The binder covers a patch of the sporulation protein YqfC where strands bearing leucine and isoleucine meet loops carrying charged and polar side chains.

The target's sequence: MKRWSRRLRQLAGGVLDLPQDVVLEVPRITMIGHLQMYIENHRGVLHFSEKELRLLLTNGQMIVSGEQLVIRAILPEEVLLEGRIGGVKFLETGPQSS

The starting antibody Fv: VH: QVQLTESGPGLVAPSQSLSITCTVSGFSLTSYDVHWVRQPPGKGLEWLVVITYRSQAVYNSALKSRLSISKDNSKSQVFLKMNSLQTDDTAMYYCARGRTMDYWGQGTTLTVSS VL: DIELTQSPATLSVTPGDSVSLSCRASQSLFRYVHWYQQKSHESPRLLIKYASTLESGIPSRFSGSGSGTDFTLSINSVETEDFGMYFCQQAFQVEATFGGGTKLEIK

Predicted structure:
């Protein structure tokens, strides 16, 4: 609780209570340390292995690197990832190039 | 009423390129993904590509070097191009709507023959 | 690459029989399998989505089950209009894969 203080969570809930359509356009990532990652608003799995989860986003891709990665749960636009998470990279898509 | 209609050249010589169009009605291309799937005569279904409602493309990795997809949202049209055609590209070509492919066109036949 | 193996390749039955069609995946798909029917000279038709959800307008004699790597399409009391091809499709990845199909034919 103290690392994700009640005040911070209240600010995110109250101040960032955005319309659902705006929130659905960007990914939301919630982490518990570097061991658990909950990802919302992705557009599907492009690749998955023990070392990498690659997701399609509305306007690009996201790549989670790590070790011993396991998908614990997956819904059409949500995924719960566990393991030793080493990094997150975003690949933005500009105007359609190909 | 949701409809998808494929149109293409019918017959193409080897080494040429395929261009086929999916014209949609009853839904917006800004709200739905569109897939292309082909079926050689007497064989199963092979997924080719999806273009998302945000115009991102994901291709069948085995065919990626030969495929290109685009769309015109205002004309309700999706365009598929396939280069370097060979006789084994002969198939029925379908477009289909949405993540679950819940509506399909009637298909258009492509024959690759000299 | 995710492979789907459908069995049997051909299933010969008499109308009124109940049948089960198998789809086995090379890796866990969770529940992300769809089932399609294709009758002769027709386009595929979505039957079941997400392993077990019946698509609107599909007769209740069709059902789907399974998760992980083993999935089943069941038809309770096959009717004459049910003969044709049945395909499973993995929807775990954006790059979709279809199984080789099961032909349901009259005995």
């Amino acid at each position: 609780m103290k690392r994700w203080s009640r005040r911070l969570r209240q600010l995110a809930g109250g101040v960032l209570d955005l319309p659902q359509d705006v929130v659905l356009e960007v990914p939301r990532i919630t982490m518990i340390g570097h061991l658990q990652m909950y990802i919302e608003n992705h557009r599907g799995v492009l690749h998955f292995s023990e070392k990498e989860l690659r997701l399609l986003l509305t306007n690009g891709q996201m790549i989670v690197s790590g070790e011993q990665l396991v998908i614990r749960a997956i819904l059409p636009e949500e995924v719960l990832l566990e393991g030793r998470i080493g990094g997150v990279k975003f690949l933005e898509t500009g105007p359609q190039s190909s | 009423q949701v409809q998808l209609t494929e149109s293409g050249p019918g017959l193409v010589a080897p080494s040429q390129s395929l261009s086929i169009t999916c014209t949609v009605s009853g839904f917006s291309l800004t709200s739905y993904d569109v897939h292309w799937v082909r079926q050689p005569p007497g064989k199963g279904l092979e997924w080719l590509v999806v273009i998302t409602y945000r115009s991102q493309a994901v291709y069948n990795s085995a065919l990626k070097s030969r495929l290109s997809i685009s769309k015109d949202n205002s004309k309700s049209q999706v365009f598929l191009k396939m280069n370097s055609l060979q006789t084994d590209d002969t198939a029925m070509y379908y477009c289909a709507r949405g993540r679950t492919m819940d509506y399909w066109g009637q298909g258009t036949t492509l024959t690759v023959s000299s | 690459d995710i492979e789907l193996t459908q069995s049997p390749a051909t299933l010969s039955v008499t109308p009124g029989d109940s049948v089960s069609l198998s789809c086995r995946a090379s890796q866990s798909l969770f529940r992300y399998v769809h089932w399609y029917q294709q009758k002769s000279h027709e386009s595929p038709r979505l039957l079941i989505k997400y392993a077990s959800t019946l698509e609107s307008g599909i007769p209740s004699r069709f059902s789907g089950s399974g998760s992980g790597t083993d999935f089943t399409l069941s038809i309770n009391s096959v009717e004459t209009e049910d003969f044709g091809m049945y395909f499973c499709q993995q929807a775990f990845q954006v790059e979709a894969t279809f199984g080789g199909g099961t032909k349901l034919e009259i005995k």

Residues are numbered sequentially along each chain. All structures and binding changes here are computed, not measured, and reflect how a model rates each interface.

Heavy-chain Val58 rests against the target's Leu46 and Leu56. What happens when V58F enlarges it?

The mutant is predicted to bind more weakly, so valine stays. Phe58 reaches the same leucines, but light-chain Phe92 loses the target's Ile74, suggesting that the extra bulk disturbs the fit elsewhere.

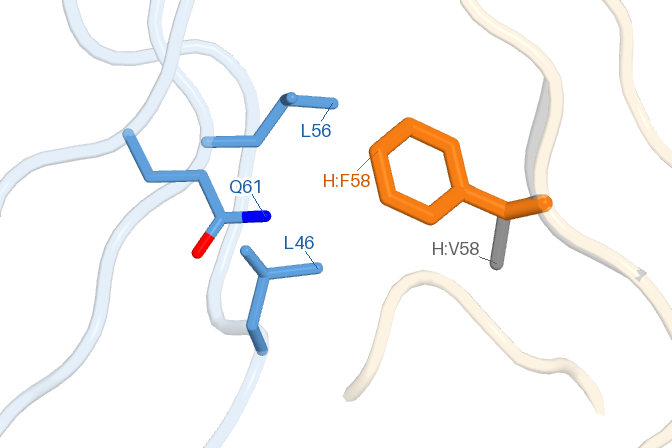
Heavy-chain V58F near target Leu46, Leu56 and Gln61, with the old binder laid onto the new pose (old side chain gray, new orange, target blue). Throughout, dashed lines are the polar contacts of just the one model drawn; some don't hold up in repeat predictions, and the text doesn't count them.

Light-chain Phe92 lies against the target's Val45, Ile71 and Ile74. How does adding a hydroxyl through F92Y play out?

Predicted binding is far weaker, and the swap is dropped. The mutant cannot be placed reliably, so no contacts explain this, though burying a polar group among nonpolar side chains may be costly.

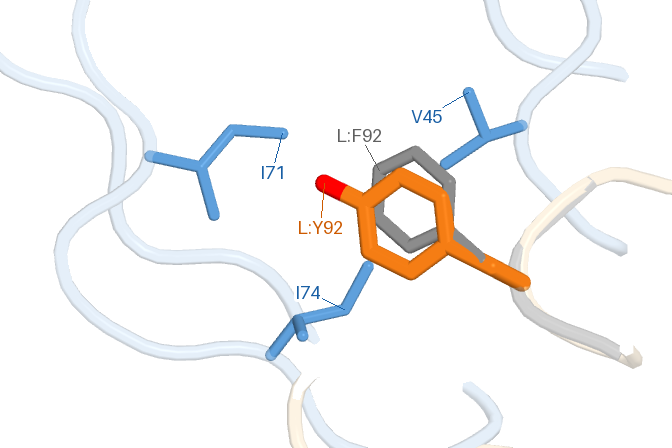
Light-chain F92Y laid onto the earlier design's pose, with target Val45, Ile71 and Ile74.

Does it matter if Y50F removes the hydroxyl from light-chain Tyr50, which leans on the target's Pro76?

Predicted binding hardly moves, and tyrosine stays. Phe50 still meets Pro76, so the ring probably supplies this contact.

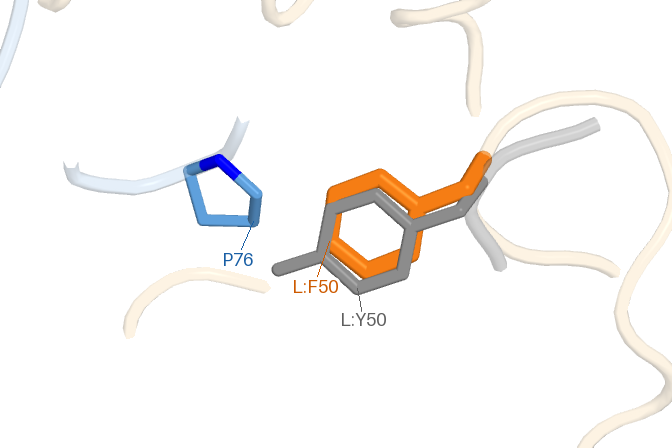
Light-chain Y50F beside target Pro76.

Heavy-chain Gln56 hydrogen-bonds to the backbone of the target's Leu57. What does the nonpolar swap Q56L do?

This mutant is predicted to bind more tightly and becomes the best design so far. Leu56 settles against target Asn59 and Thr93, while heavy-chain Tyr53 gains target Asp21. The new packing seems to outweigh losing both the hydrogen bond and the salt bridge between heavy-chain Arg99 and target Glu77.

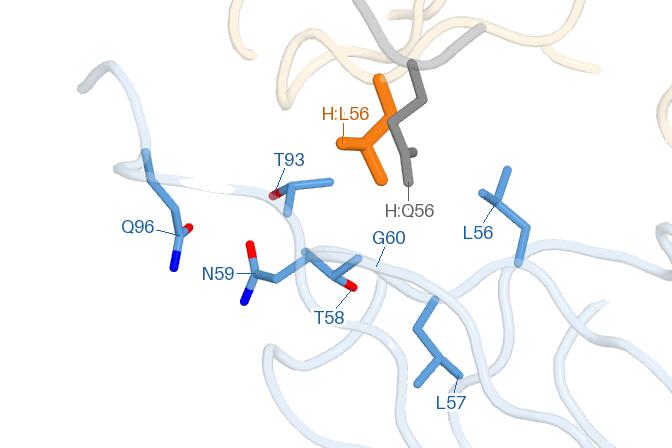
Heavy-chain Q56L among target Leu57, Asn59, Gly60 and Thr93.

Heavy-chain Tyr53 now touches target Asp21, Val22 and Arg43 and hydrogen-bonds to Val23's backbone. Light-chain Tyr32 touches target Ile74 and Leu75, bonding to Ile74's backbone. What follows from heavy-chain Y53T/light-chain Y32R?

The pair is predicted to bind about as well and is not kept. Thr53 only grazes Arg43, while Arg32 contacts Ile74 and bonds to Leu75's backbone. Heavy-chain Arg99 regains target Glu77 as light-chain Phe92 loses target Val45, so gains and losses may cancel.

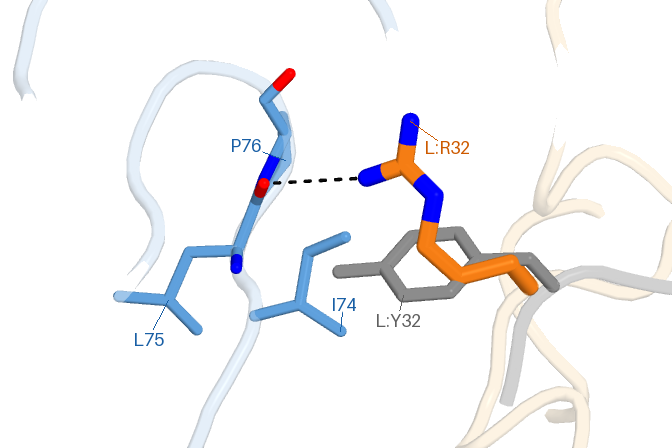
Light-chain Y32R with target Ile74, Leu75 and Pro76.

Heavy-chain Tyr53 still has those contacts, and light-chain Gln93 merely brushes target Val45, Leu46 and His47. How does heavy-chain Y53P/light-chain Q93L fare?

Tighter binding is predicted, and both swaps are carried forward. Leu93 packs against Val45, Pro53 scarcely reaches Arg43, and the pose shifts. Heavy-chain Asp33 and Arg99 lose backbone hydrogen bonds with target Asp21, but Asp33 also escapes that residue's like charge. Added nonpolar contact and reduced repulsion could both help, though neither swap can be credited alone.

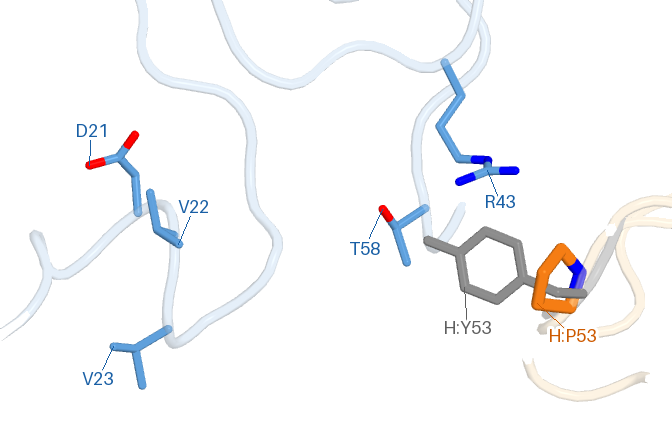
Heavy-chain Y53P near target Asp21, Val22, Val23 and Arg43.

Heavy-chain Leu56 now sits on target Asn59 and Gly60. Light-chain Val94 contacts target Gly44, Leu46 and Leu56, and its backbone hydrogen-bonds to that of Val45. What comes of heavy-chain L56H/light-chain V94L?

The mutant is predicted to bind far more weakly and is discarded. His56 moves onto target Leu56, and Leu94 keeps its backbone bond but loses Leu46. Heavy-chain Val58 loses both target leucines, and heavy-chain Asp33 its salt bridge to target Arg43. Either swap might be unseating these neighbors.

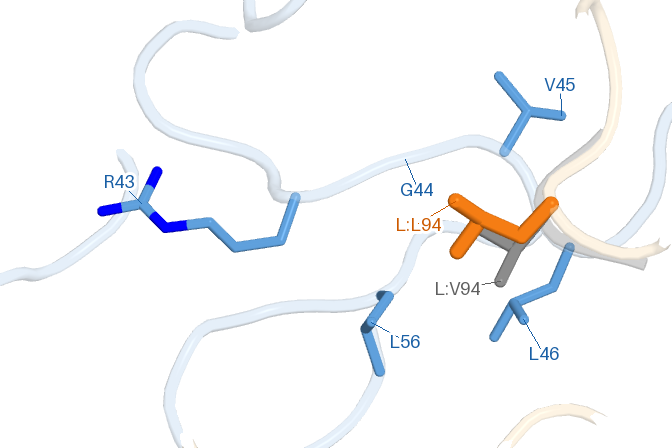
Light-chain V94L with target Gly44, Val45, Leu46 and Leu56.

Light-chain Tyr32 lies on target Ile74 and Leu75, now hydrogen-bonding to both backbones. What if Y32F takes away its hydroxyl?

The result is predicted to bind more tightly, and Phe32 joins the best design so far. Its ring covers Ile74, Leu75 and Pro76, while heavy-chain Arg99 no longer crowds the like charge of target Arg43. Broader packing and eased repulsion plausibly repay the lost hydrogen bonds.

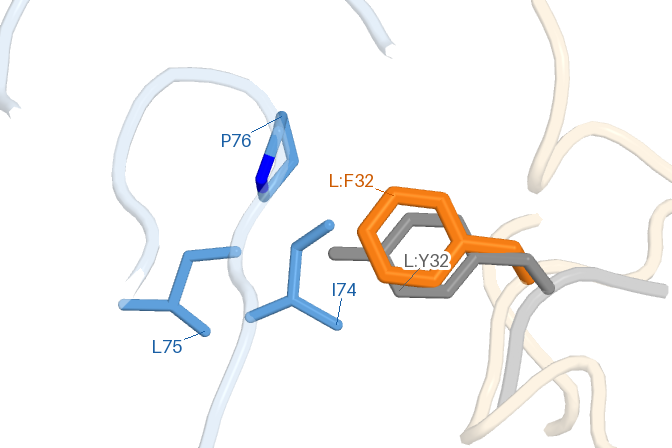
Light-chain Y32F beside target Ile74, Leu75 and Pro76.

Heavy-chain Ser31 has no consistent partner on the target. Does S31V make a difference?

Predicted binding is essentially unchanged, so serine remains. Valine finds no steady contact either, suggesting that this position lies outside the working interface.

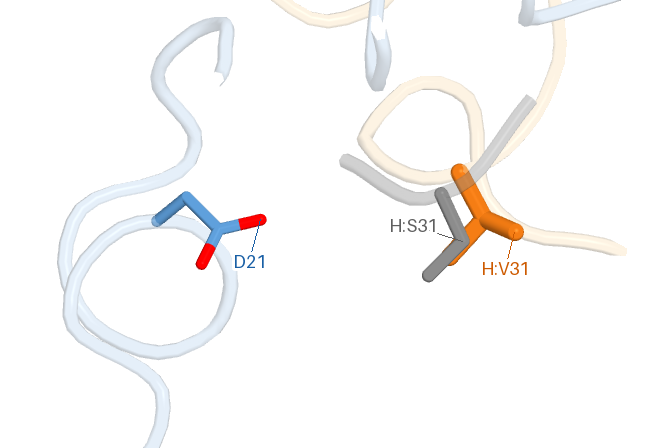
Heavy-chain S31V with target Asp21.

Heavy-chain Arg99 rests on target Arg43, bonds to the backbones of Arg43 and Pro76, and again forms a salt bridge with Glu77. How does R99K compare?

It is predicted to bind about equally and is not adopted. Lys99 keeps only the bond to Arg43's backbone. Heavy-chain Asp33 also loses its salt bridge, and light-chain Val94 loses target Leu56. The contacts do not explain why these losses cost so little.

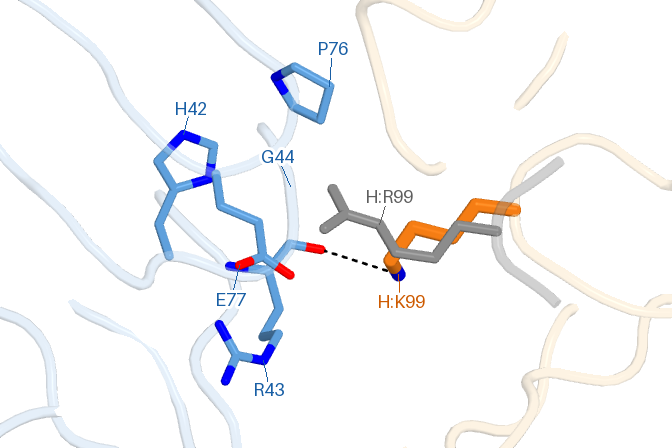
Heavy-chain R99K near target Arg43, Pro76 and Glu77.

With heavy-chain Arg99 holding that network and light-chain Phe92 on target Val45, Ile71 and Ile74, what does heavy-chain R99Y/light-chain F92L bring?

Weaker binding is predicted, and both swaps are dropped. Tyr99 only skims target His42, Arg43, Pro76 and Glu77, while Leu92 retains just Ile74. The lost polar network, the smaller nonpolar footprint or both could be responsible.

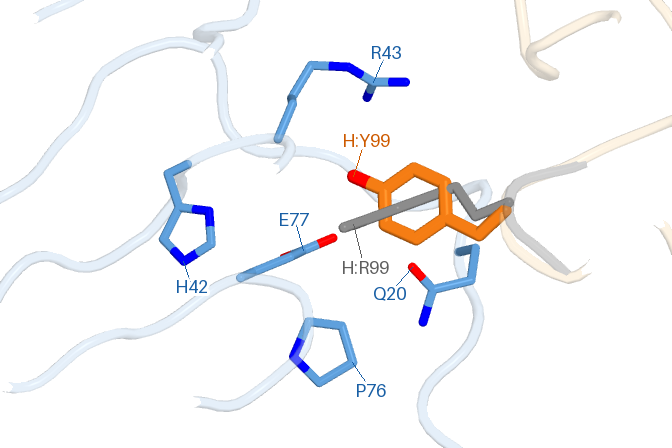
Heavy-chain R99Y with target His42, Arg43, Pro76 and Glu77, the old binder laid onto the new pose.

Heavy-chain Thr52 is just within reach of target Arg43 and Leu56. What happens when T52W puts a large ring there?

This mutant is predicted to bind more weakly, so threonine stays. Trp52 does press on both residues, and heavy-chain Arg99 gains packing on target Glu77, but it also nears Arg43's positive charge. Heavy-chain Asp33 loses its salt bridge, heavy-chain Arg54 its hydrogen bond to target Asn59, and light-chain Val94 its contact with target Leu56. The ring apparently displaces more than it adds.

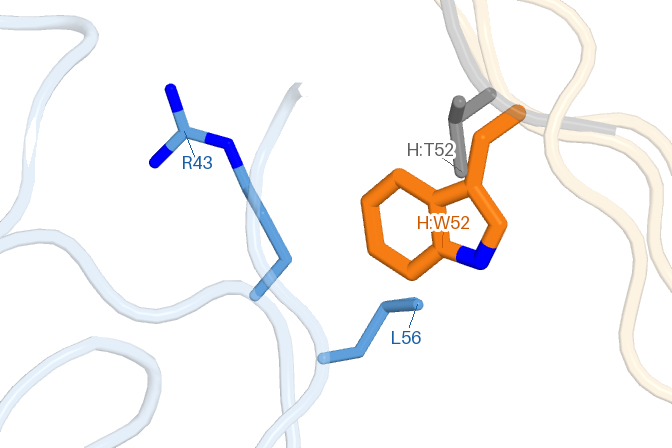
Heavy-chain T52W beside target Arg43 and Leu56.

How does V58E, which puts a charge where heavy-chain Val58 meets target Leu46 and Leu56, turn out?

Predicted binding weakens, and the swap is set aside. Glu58 keeps Leu46 but loses Leu56. Together with the phenylalanine result, this suggests a site suited to a small nonpolar side chain.

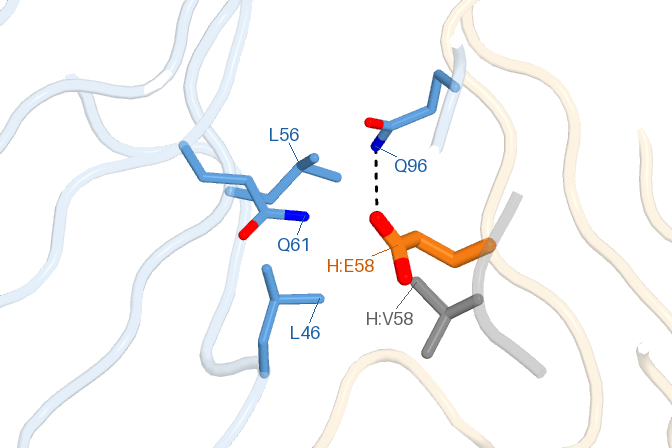
Heavy-chain V58E with target Leu46, Leu56, Gln61 and Gln96.

Light-chain Tyr50 still touches target Pro76, now alongside light-chain Phe32. What does Y50F do in this setting?

Again the mutant is predicted to bind about as tightly, and tyrosine is retained. Phe50 keeps Pro76, so the hydroxyl appears dispensable in both backgrounds.

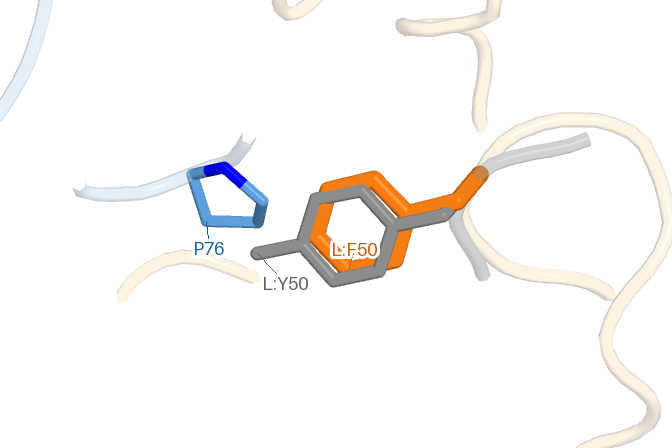
Light-chain Y50F and target Pro76.

Heavy-chain Pro53 makes only glancing contact with target Arg43. What does the polar swap P53N offer?

Predicted binding stays level, and proline remains. Asn53 hydrogen-bonds to Arg43, but that bond may do little more than replace bonds to water.

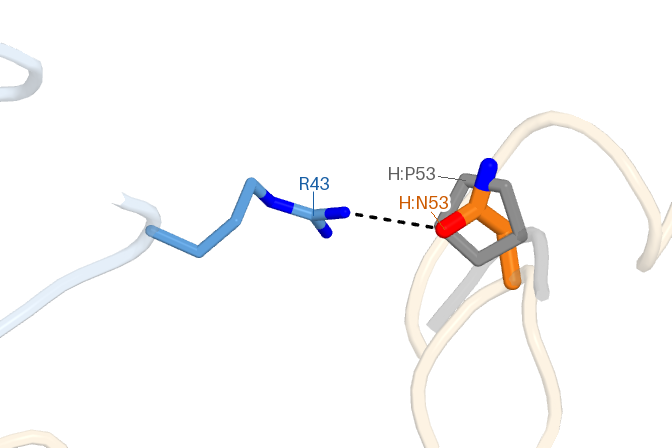
Heavy-chain P53N beside target Arg43.

Heavy-chain Asp33 forms a salt bridge with target Arg43, while heavy-chain Arg99 engages target Arg43, Pro76 and Glu77. What if D33E/R99K keeps both charges but changes their reach?

No appreciable change in binding is predicted, and neither swap is kept. Glu33 has no steady partner, Lys99 bonds only to Arg43's backbone, and light-chain Val94 loses target Leu56. As with R99K alone, the salt bridges seem less important than they look.

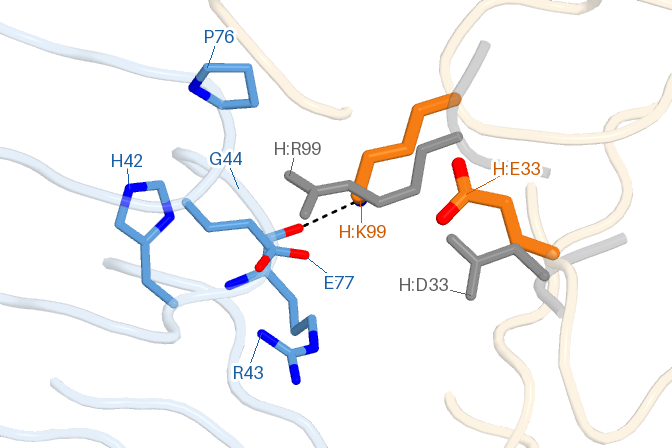
Heavy-chain D33E/R99K near target His42, Arg43, Pro76 and Glu77.

The best design overall carries heavy-chain Y53P/Q56L and light-chain Y32F/Q93L. It has a confidently modelled interface and is predicted to bind far more tightly than the start.

Its sequence: VH: QVQLTESGPGLVAPSQSLSITCTVSGFSLTSYDVHWVRQPPGKGLEWLVVITPRSLAVYNSALKSRLSISKDNSKSQVFLKMNSLQTDDTAMYYCARGRTMDYWGQGTTLTVSS VL: DIELTQSPATLSVTPGDSVSLSCRASQSLFRFVHWYQQKSHESPRLLIKYASTLESGIPSRFSGSGSGTDFTLSINSVETEDFGMYFCQQAFLVEATFGGGTKLEIK

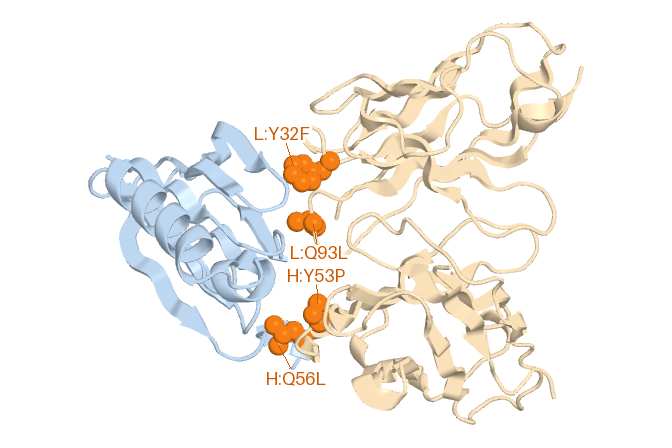
The final complex, with the target pale blue, the binder pale orange and side chains that differ from the start as orange spheres.

The predictions favor a binder that covers YqfC's nonpolar patch with well-fitted nonpolar side chains. Light-chain Phe30, Phe32 and Phe92 spread rings across target Val45, Ile71, Ile74, Leu75 and Pro76, and either tyrosine or phenylalanine serves at light-chain position 50. Compact valines at heavy-chain 58 and light-chain 94 meet target Leu46 and Leu56. Leucine is favored at heavy-chain 56 and, in combination with heavy-chain Pro53, at light-chain 93.

Around this patch, heavy-chain Asp33, Arg54 and Arg99 complement target Arg43, Glu25 and Glu77 respectively, although same-charge swaps at 33 and 99 are tolerated. The predictions argue against a hydroxyl on light-chain Phe92, large rings at heavy-chain 52 or 58, and a negative charge at heavy-chain 58. They also disfavor heavy-chain L56H/light-chain V94L and heavy-chain R99Y/light-chain F92L as pairs.